The starting design is a nanobody, modelled with all three CDR loops and part of its framework against a glyoxalase from Mammaliicoccus. Structures and binding changes here are all computed, and none has been confirmed by measurement.

Target: MYQLKNWDHVQLSAPKGSEDKARYFYCNQLGFKEVEKPESLRGNGGVWFNINQIDLHIGIEEEFEPLKKAHPAINVENLDDLKEHLTNEKIEFKADNRFPDANRIHLLDPFGNRLEFIEKQ

Starting nanobody: EVQLVESGGGLVQAGGSLRLSCAASGFTESISLGYWYRQAPGKEREWVAAIYSFGNTWYADSVKGRFTISRDNSKNTVYLQMNSLKPEDTAVYYCNVLYLLSNGDVPRYWGQGTQVTVSS

In silico complex, binder last:
């Protein structure tokens, strides 16, 4: 009997040459850490990040276009502190309180990928 | 209905300048991300510059120091100031704007493109 367990990673895409912008946004602004790609994949471009149990890959895509609705959502503790941090970093976000048992915000990374941060009650 | 009006393209000698405009109408939200892309004949479309919330900007290496992206939120407009133009900057330039809505949706719109030709 097989068993599905948990996400291993989420991959988002970015235009060619975006690795340093991704590092600034995800590491410097959001607090992820860069992780080393396997040697066999280093020639493909892109950059990999981790924070806690969240593995996020930014892959390089020729003629990249972000998706309109598809996005990852990240559980967060102390969403209000994250909002204050995002404001200090001058990152736009939109609060969405339509969920009865959660607070959440949406934002865009520099490449137009939608990210959601959600705090469940 | 959102419409984008691009302007400012044309023919210019090397070393010259042009200013591109991309005005969005029909939407009450401010632009969340503004981009300029370009496509030269026979090449893939390439990203040129981006302006993110509160004025954070990014540029392709090929245009750093020569091009400046800016925005005027009161006019829902994104600009590209292009200085020290080179023949290799010749391309159709495309504006792309994204809006982050409170429901999380991210509608996006493309302009039809404006030709920039830099003669040597």
């Amino acid at each position: 009997m097989y068993q599905l367990k948990n996400w291993d990673h989420v991959q988002l895409s970015a235009p060619k040459g975006s690795e340093d912008k991704a590092r600034y946004f995800y590491c410097n602004q959001l607090g992820f850490k860069e992780v080393e790609k396997p040697e066999s994949l280093r020639g493909n471009g892109g950059v990999w990040f981790n924070i806690n149990q969240i593995d996020l890959h930014i892959g390089i895509e020729e003629e990249f276009e972000p998706l309109k609705k598809a996005h990852p959502a990240i559980n967060v503790e102390n969403l209000d502190d994250l909002k204050e941090h995002l404001t200090n970093e001058k990152i736009e976000f939109k609060a969405d309180n339509r969920f009865p048992d959660a607070n959440r915000i949406h934002l865009l990374d520099p490449f137009g990928n939608r990210l959601e941060f959600i705090e469940k009650q | 209905e959102v419409q984008l009006v691009e302007s400012g393209g044309g023919l210019v000698q090397a070393g010259g300048s042009l200013r591109l405009s991309c005005a969005a109408s029909g939407f009450t939200e401010s632009i969340s991300l503004g981009y300029w892309y370009r496509q030269a004949p026979g090449k893939e479309r390439e990203w040129v510059a981006a302006i993110y919330s509160f004025g954070n900007t990014w540029y392709a290496d090929s245009v750093k120091g020569r091009f400046t992206i800016s925005r005027d939120n009161s006019k829902n407009t994104v600009y590209l100031q292009m200085n020290s133009l080179k023949p290799e900057d010749t391309a159709v330039y495309y504006c792309n704007v994204l809006y982050l809505l409170s429901n999380g949706d991210v509608p996006r719109y493309w302009g039809q493109g404006t030709q920039v030709t830099v003669s040597s």

Numbering runs sequentially along each chain, not by an antibody scheme. The nanobody's Leu33, Leu98, Leu100 and Val106 gather around target Leu108, while its Glu29 and Arg108 form salt bridges with target Lys94 and Glu65. Each candidate mutates the parent sequence, meaning the best design so far.

What do Tyr59 to Phe and Ser102 to Asn do? Tyr59 in CDR2 grazes target Lys21, and Ser102 in CDR3 brushes target Lys94, Ala95, Asp96 and His106.

Prediction: Binding is essentially unchanged, and the parent stays. Phe59 finds no steady partner and Asn102 remains peripheral, so both positions probably contribute little.

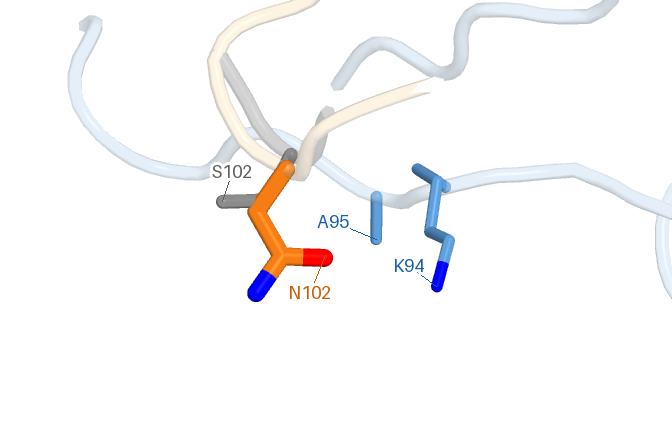
Ser102 to Asn near target Lys94 and Ala95, with the old side chain gray, the new one orange and target residues blue. These views use one predicted model apiece and draw its polar contacts as dashes; some don't hold up in repeat predictions, and the text doesn't count them.

How about Ser102 to Asp with Arg108 to Asp? Ser102 is lightly engaged, whereas Arg108 in CDR3 pairs with target Glu65, packs against Lys68 and hydrogen-bonds to the Pro66 backbone.

Prediction: The pair is expected to hurt. Asp108 gains a salt bridge to target Lys68 but gives up Glu65 and Pro66, plausibly a poor trade. Asp102 still makes only glancing contact.

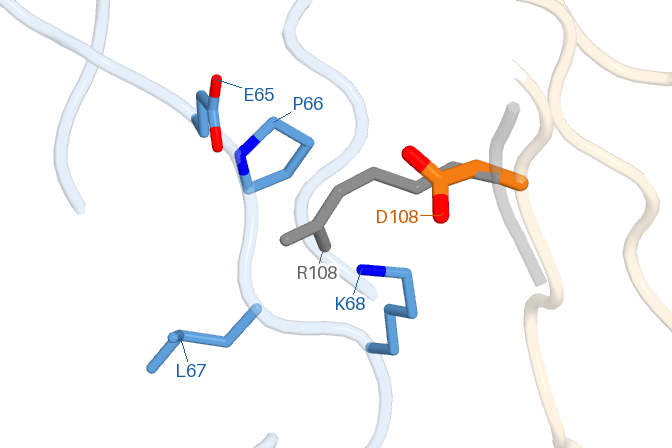
Arg108 to Asp beside target Glu65, Pro66 and Lys68.

What follows from Leu33 to Val and Tyr52 to Pro? Leu33 in CDR1 rests on target Leu108. Tyr52 in CDR2 hydrogen-bonds to that residue's backbone and lies against target Asp109.

Prediction: Binding is expected to weaken sharply. Val33 hardly reaches target Leu108, and Pro52 has no stable contact. Both smaller side chains probably leave gaps, and proline may also distort the loop.

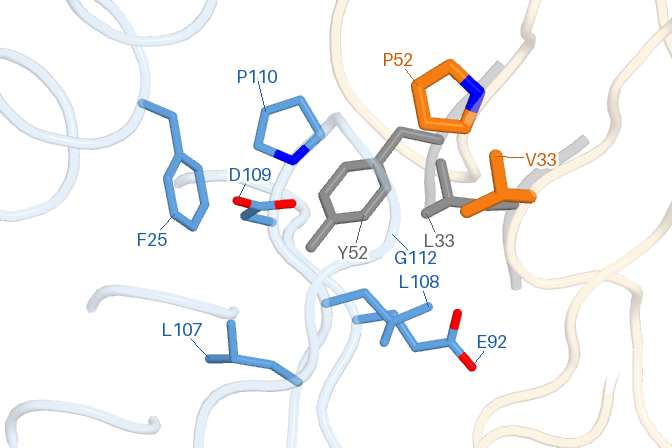
Tyr52 to Pro and Leu33 to Val around target Leu108, Asp109 and Pro110.

Where do Trp58 to Asp and Leu100 to Met lead? Trp58 in CDR2 covers target Lys21 and Pro110. Leu100 in CDR3 lies across target Phe93, Lys94, His106, Leu107 and Leu108.

Prediction: Binding is improved, and this becomes the parent sequence. Asp58 only skims target Pro15, while Met100 keeps all of leucine's partners except Phe93. The nanobody shifts, bringing its Leu33 onto target Pro66 and Gly112, and its Tyr35 into a hydrogen bond with the target's Phe64 backbone. Removing the bulky ring or adding a flexible methionine may allow this new fit.

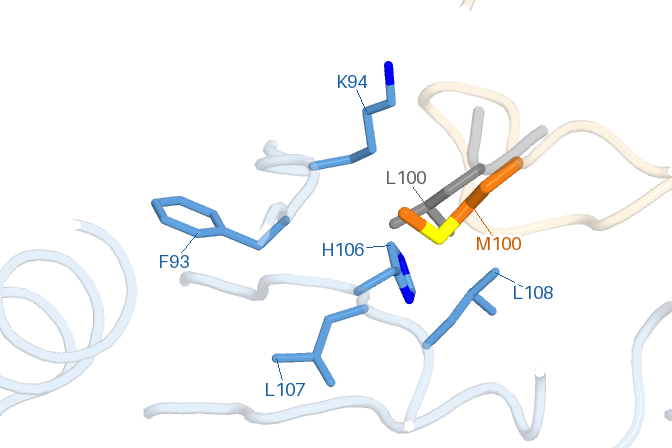
Leu100 to Met against target Phe93, Lys94, His106, Leu107 and Leu108.

What happens with Phe54 to Met and Asn103 to Thr? Phe54 in CDR2 now nestles among target Phe25, Ile91, Asp109 and Pro110. Asn103 in CDR3 has a backbone hydrogen bond with target Arg114.

Prediction: The result is a large predicted loss. Met54 keeps only target Phe25 and Pro110, and Thr103 trades the hydrogen bond for contact with target Arg98. A flexible chain may fill this largely nonpolar patch less well than a ring.

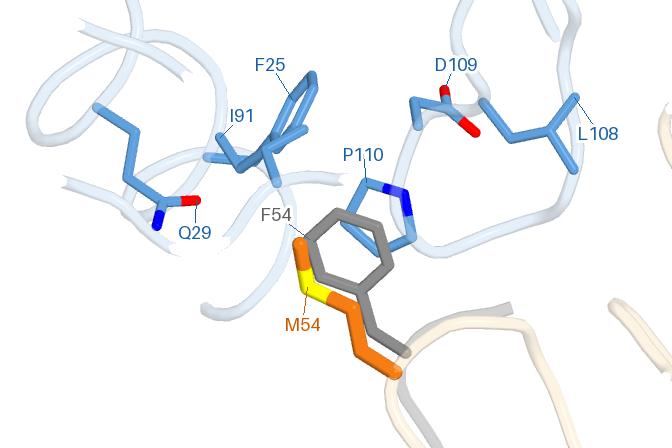
Phe54 to Met among target Phe25, Ile91, Asp109 and Pro110.

What about Tyr52 to Phe and Leu101 to Ile? Tyr52 sits against target Pro15, Phe64 and Phe111, hydrogen-bonding to the Phe64 backbone. Leu101 in CDR3 scarcely meets target Lys94.

Prediction: Binding is expected to fall steeply. Phe52 loses the hydrogen bond and the Phe111 contact, while Ile101 stays marginal. The missing hydroxyl is the likelier cause, though it is not tested alone.

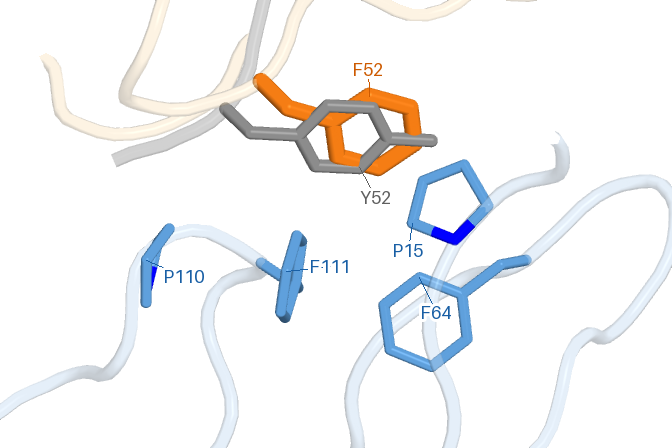
Tyr52 to Phe beside target Pro15, Phe64 and Phe111.

How do Tyr35 to Arg and Ser53 to Gly fare? Tyr35 in CDR1 bonds to the target's Phe64 backbone and leans on Glu65. Ser53 in CDR2 touches target Leu108 and hydrogen-bonds to the backbone of Asp109, Pro110 and Gly112.

Prediction: This candidate is predicted to bind far more weakly. The nanobody moves, Arg35 bonds to the target's Phe111 backbone instead, and Gly53 merely brushes target Glu92. Two polar anchors have probably gone at once.

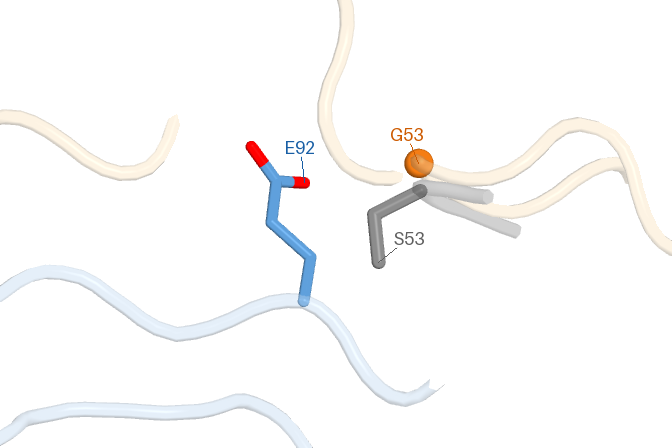
Ser53 to Gly near target Glu92, with the old binder laid onto the new pose.

What if Tyr35 to Met accompanies Asn103 to Ser? The original residues hydrogen-bond with target Phe64 and Arg114, respectively.

Prediction: Binding is greatly reduced, and no reliable binding geometry emerges. Methionine lacks tyrosine's hydroxyl, which may matter, but there are no trustworthy contacts to explain the result.

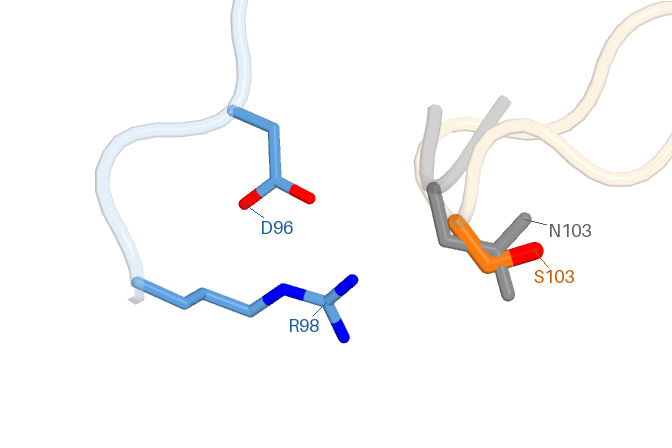
Asn103 to Ser with target Asp96 and Arg98.

What comes of Ser32 to Glu and Tyr35 to Ile? Ser32 in CDR1 just reaches target Leu108, while Tyr35 engages target Phe64 and Glu65.

Prediction: The mutations are expected to hurt badly. Ile35 retains contact with target Glu65 but cannot make the hydrogen bond. Glu32 packs against target Leu108 yet approaches the like-charged Glu92, so repulsion may add to the cost.

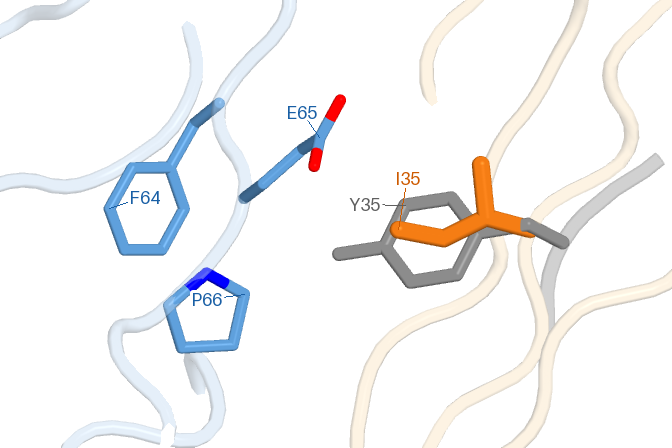
Tyr35 to Ile beside target Phe64, Glu65 and Pro66.

What do Asn56 to Phe and Met100 to Val bring? Asn56 in CDR2 touches target Lys21 and bonds to the Pro110 backbone. Met100 spans target Lys94, His106, Leu107 and Leu108.

Prediction: Binding drops heavily, and the complex cannot be placed with confidence. Phenylalanine's side chain cannot replace the hydrogen bond and valine may be too short, but both explanations are conjecture.

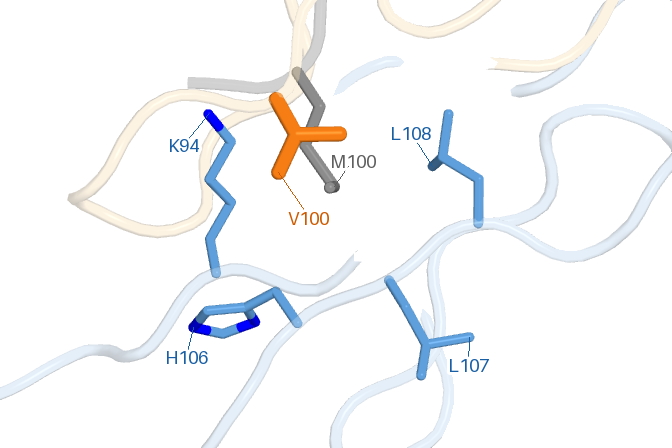
Met100 to Val with target Lys94, His106, Leu107 and Leu108.

How does the interface take Glu29 to Asp and Phe54 to Tyr? Glu29 in CDR1 pairs with target Lys94, and Phe54 occupies the patch by target Phe25 and Ile91.

Prediction: Together they are predicted to weaken binding greatly. Asp29 preserves the salt bridge, but Tyr54 loses target Ile91 and Asp109, as methionine did. This patch may need phenylalanine's particular shape and nonpolar tip.

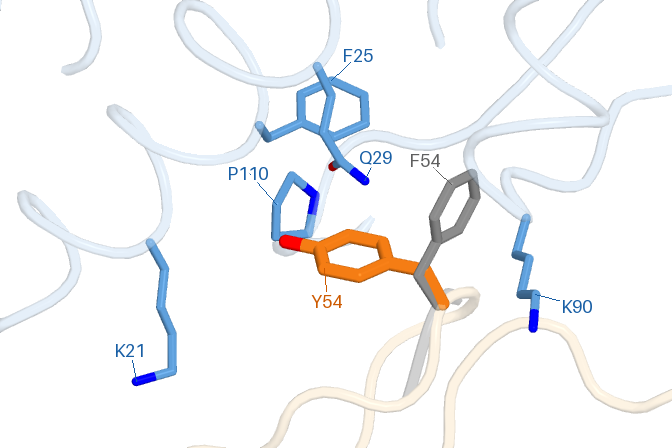
Phe54 to Tyr near target Phe25 and Pro110, with the old binder laid onto the new pose.

What is the effect of Asp58 to Gln and Met100 to Leu? Asp58 grazes target Pro15, and Met100 lies over target Lys94 and His106 through Leu108.

Prediction: Binding is reduced. Gln58 packs against target Pro15 and bonds to the Lys16 backbone, and Leu100 keeps methionine's partners. The nanobody's Glu29 loses its salt bridge, but the contacts at the mutated positions do not explain the decline.

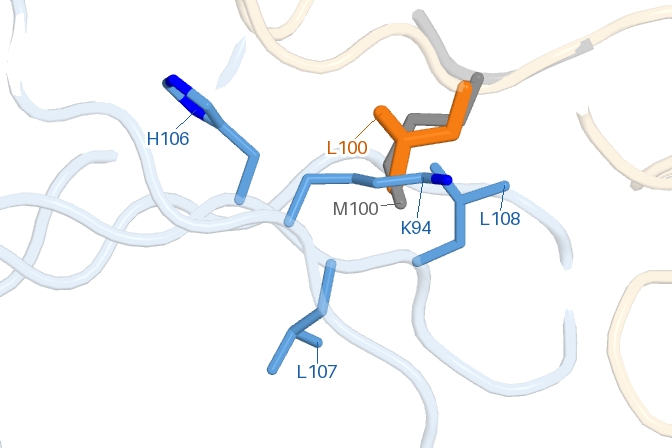
Met100 to Leu against target Lys94, His106, Leu107 and Leu108.

What about Ser102 to Asp alongside Gly104 to Leu? Ser102 skirts target Lys94 through Asp96, and Gly104 in CDR3 makes a backbone hydrogen bond with target Arg114.

Prediction: A severe loss is expected. Leu104 keeps that bond and adds target His106, while Asp102 stays peripheral. However, the nanobody's Asn103 and Tyr35 lose hydrogen bonds, suggesting that the loop may depend on glycine's small size or flexibility.

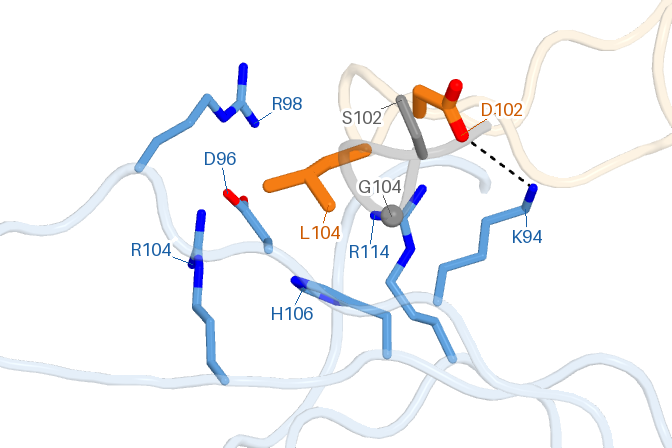
Gly104 to Leu and Ser102 to Asp near target Lys94, Arg98, His106 and Arg114.

What happens when Tyr35 to Arg joins Arg108 to Gln? Both original residues contact target Glu65, Arg108 through a salt bridge, and Tyr35 also bonds to the target's Phe64 backbone.

Prediction: Binding is expected to be much weaker. Arg35 takes over the salt bridge and Gln108 hydrogen-bonds to target Glu65, but position 35 no longer holds Phe64. Charge pairing apparently cannot substitute for the original arrangement.

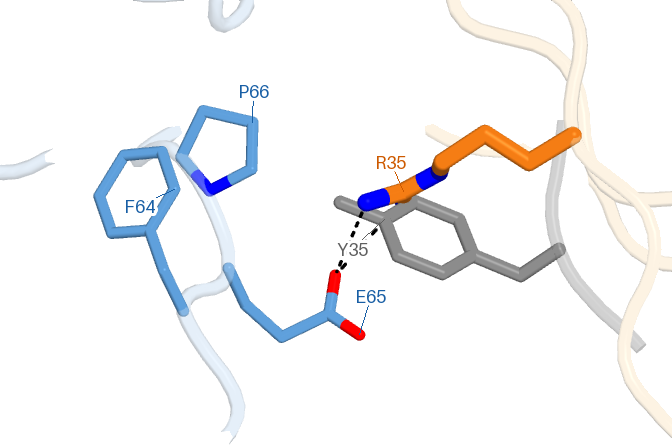
Tyr35 to Arg beside target Phe64, Glu65 and Pro66.

What do Asp105 to Glu and Val106 to Leu do? In CDR3, Asp105 forms salt bridges with target Lys69 and Arg114, and Val106 bonds backbone to backbone with target Lys68.

Prediction: The pair is predicted to strengthen binding and is carried forward. Glu105 still touches target Lys69 but makes neither salt bridge. Leu106 keeps the backbone bond and reaches target Pro66 and Leu108, so added nonpolar packing may outweigh the lost charge pairs.

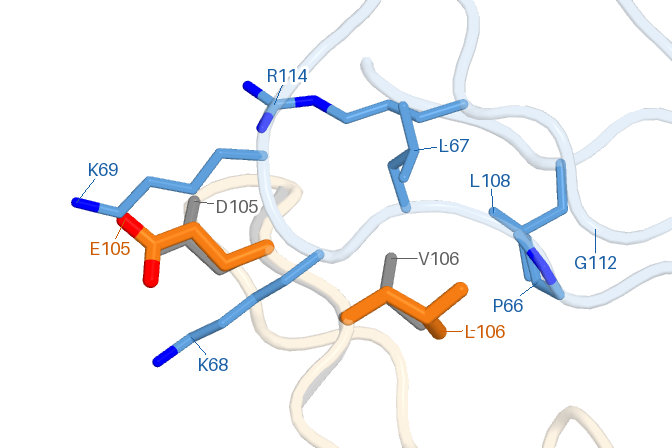
Val106 to Leu and Asp105 to Glu among target Pro66, Lys68, Lys69, Leu108 and Arg114.

The best design carries Trp58 to Asp, Leu100 to Met, Asp105 to Glu and Val106 to Leu. It has a confidently modelled interface and is predicted to bind far more tightly than the start.

Its sequence: EVQLVESGGGLVQAGGSLRLSCAASGFTESISLGYWYRQAPGKEREWVAAIYSFGNTDYADSVKGRFTISRDNSKNTVYLQMNSLKPEDTAVYYCNVLYMLSNGELPRYWGQGTQVTVSS

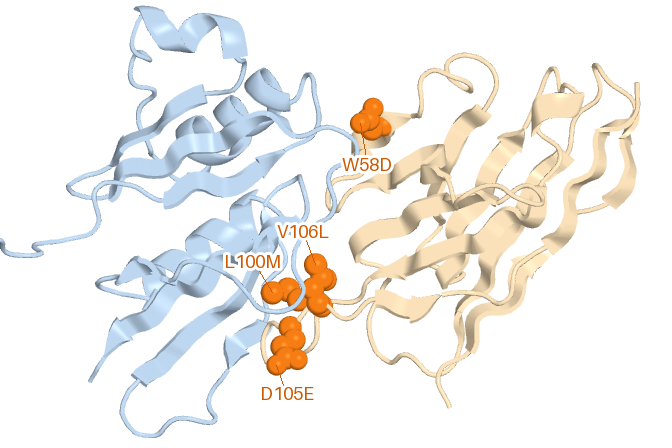
The final complex, with the target pale blue, the binder pale orange and side chains that differ from the start as orange spheres.

Because mutations come in pairs, individual preferences remain inferences. The predictions favor a binder that hydrogen-bonds to this target's exposed backbone: Tyr35 and Tyr52 to target Phe64, and Ser53 and Asn56 to the loop around target Pro110. They also favor nonpolar side chains with enough reach: Phe54 by target Phe25 and Ile91, Met100 across target His106 through Leu108, and Leu33 and Leu106 on target Pro66. The binder's Arg108 suits target Glu65, and its Asn103 and Gly104 hold target Arg114 through backbone bonds.

The predictions argue against replacing either anchoring tyrosine, swapping Phe54 even for a close relative, removing the positive charge at 108 or adding bulk at 104. Extra salt bridges alone do not signal a predicted gain.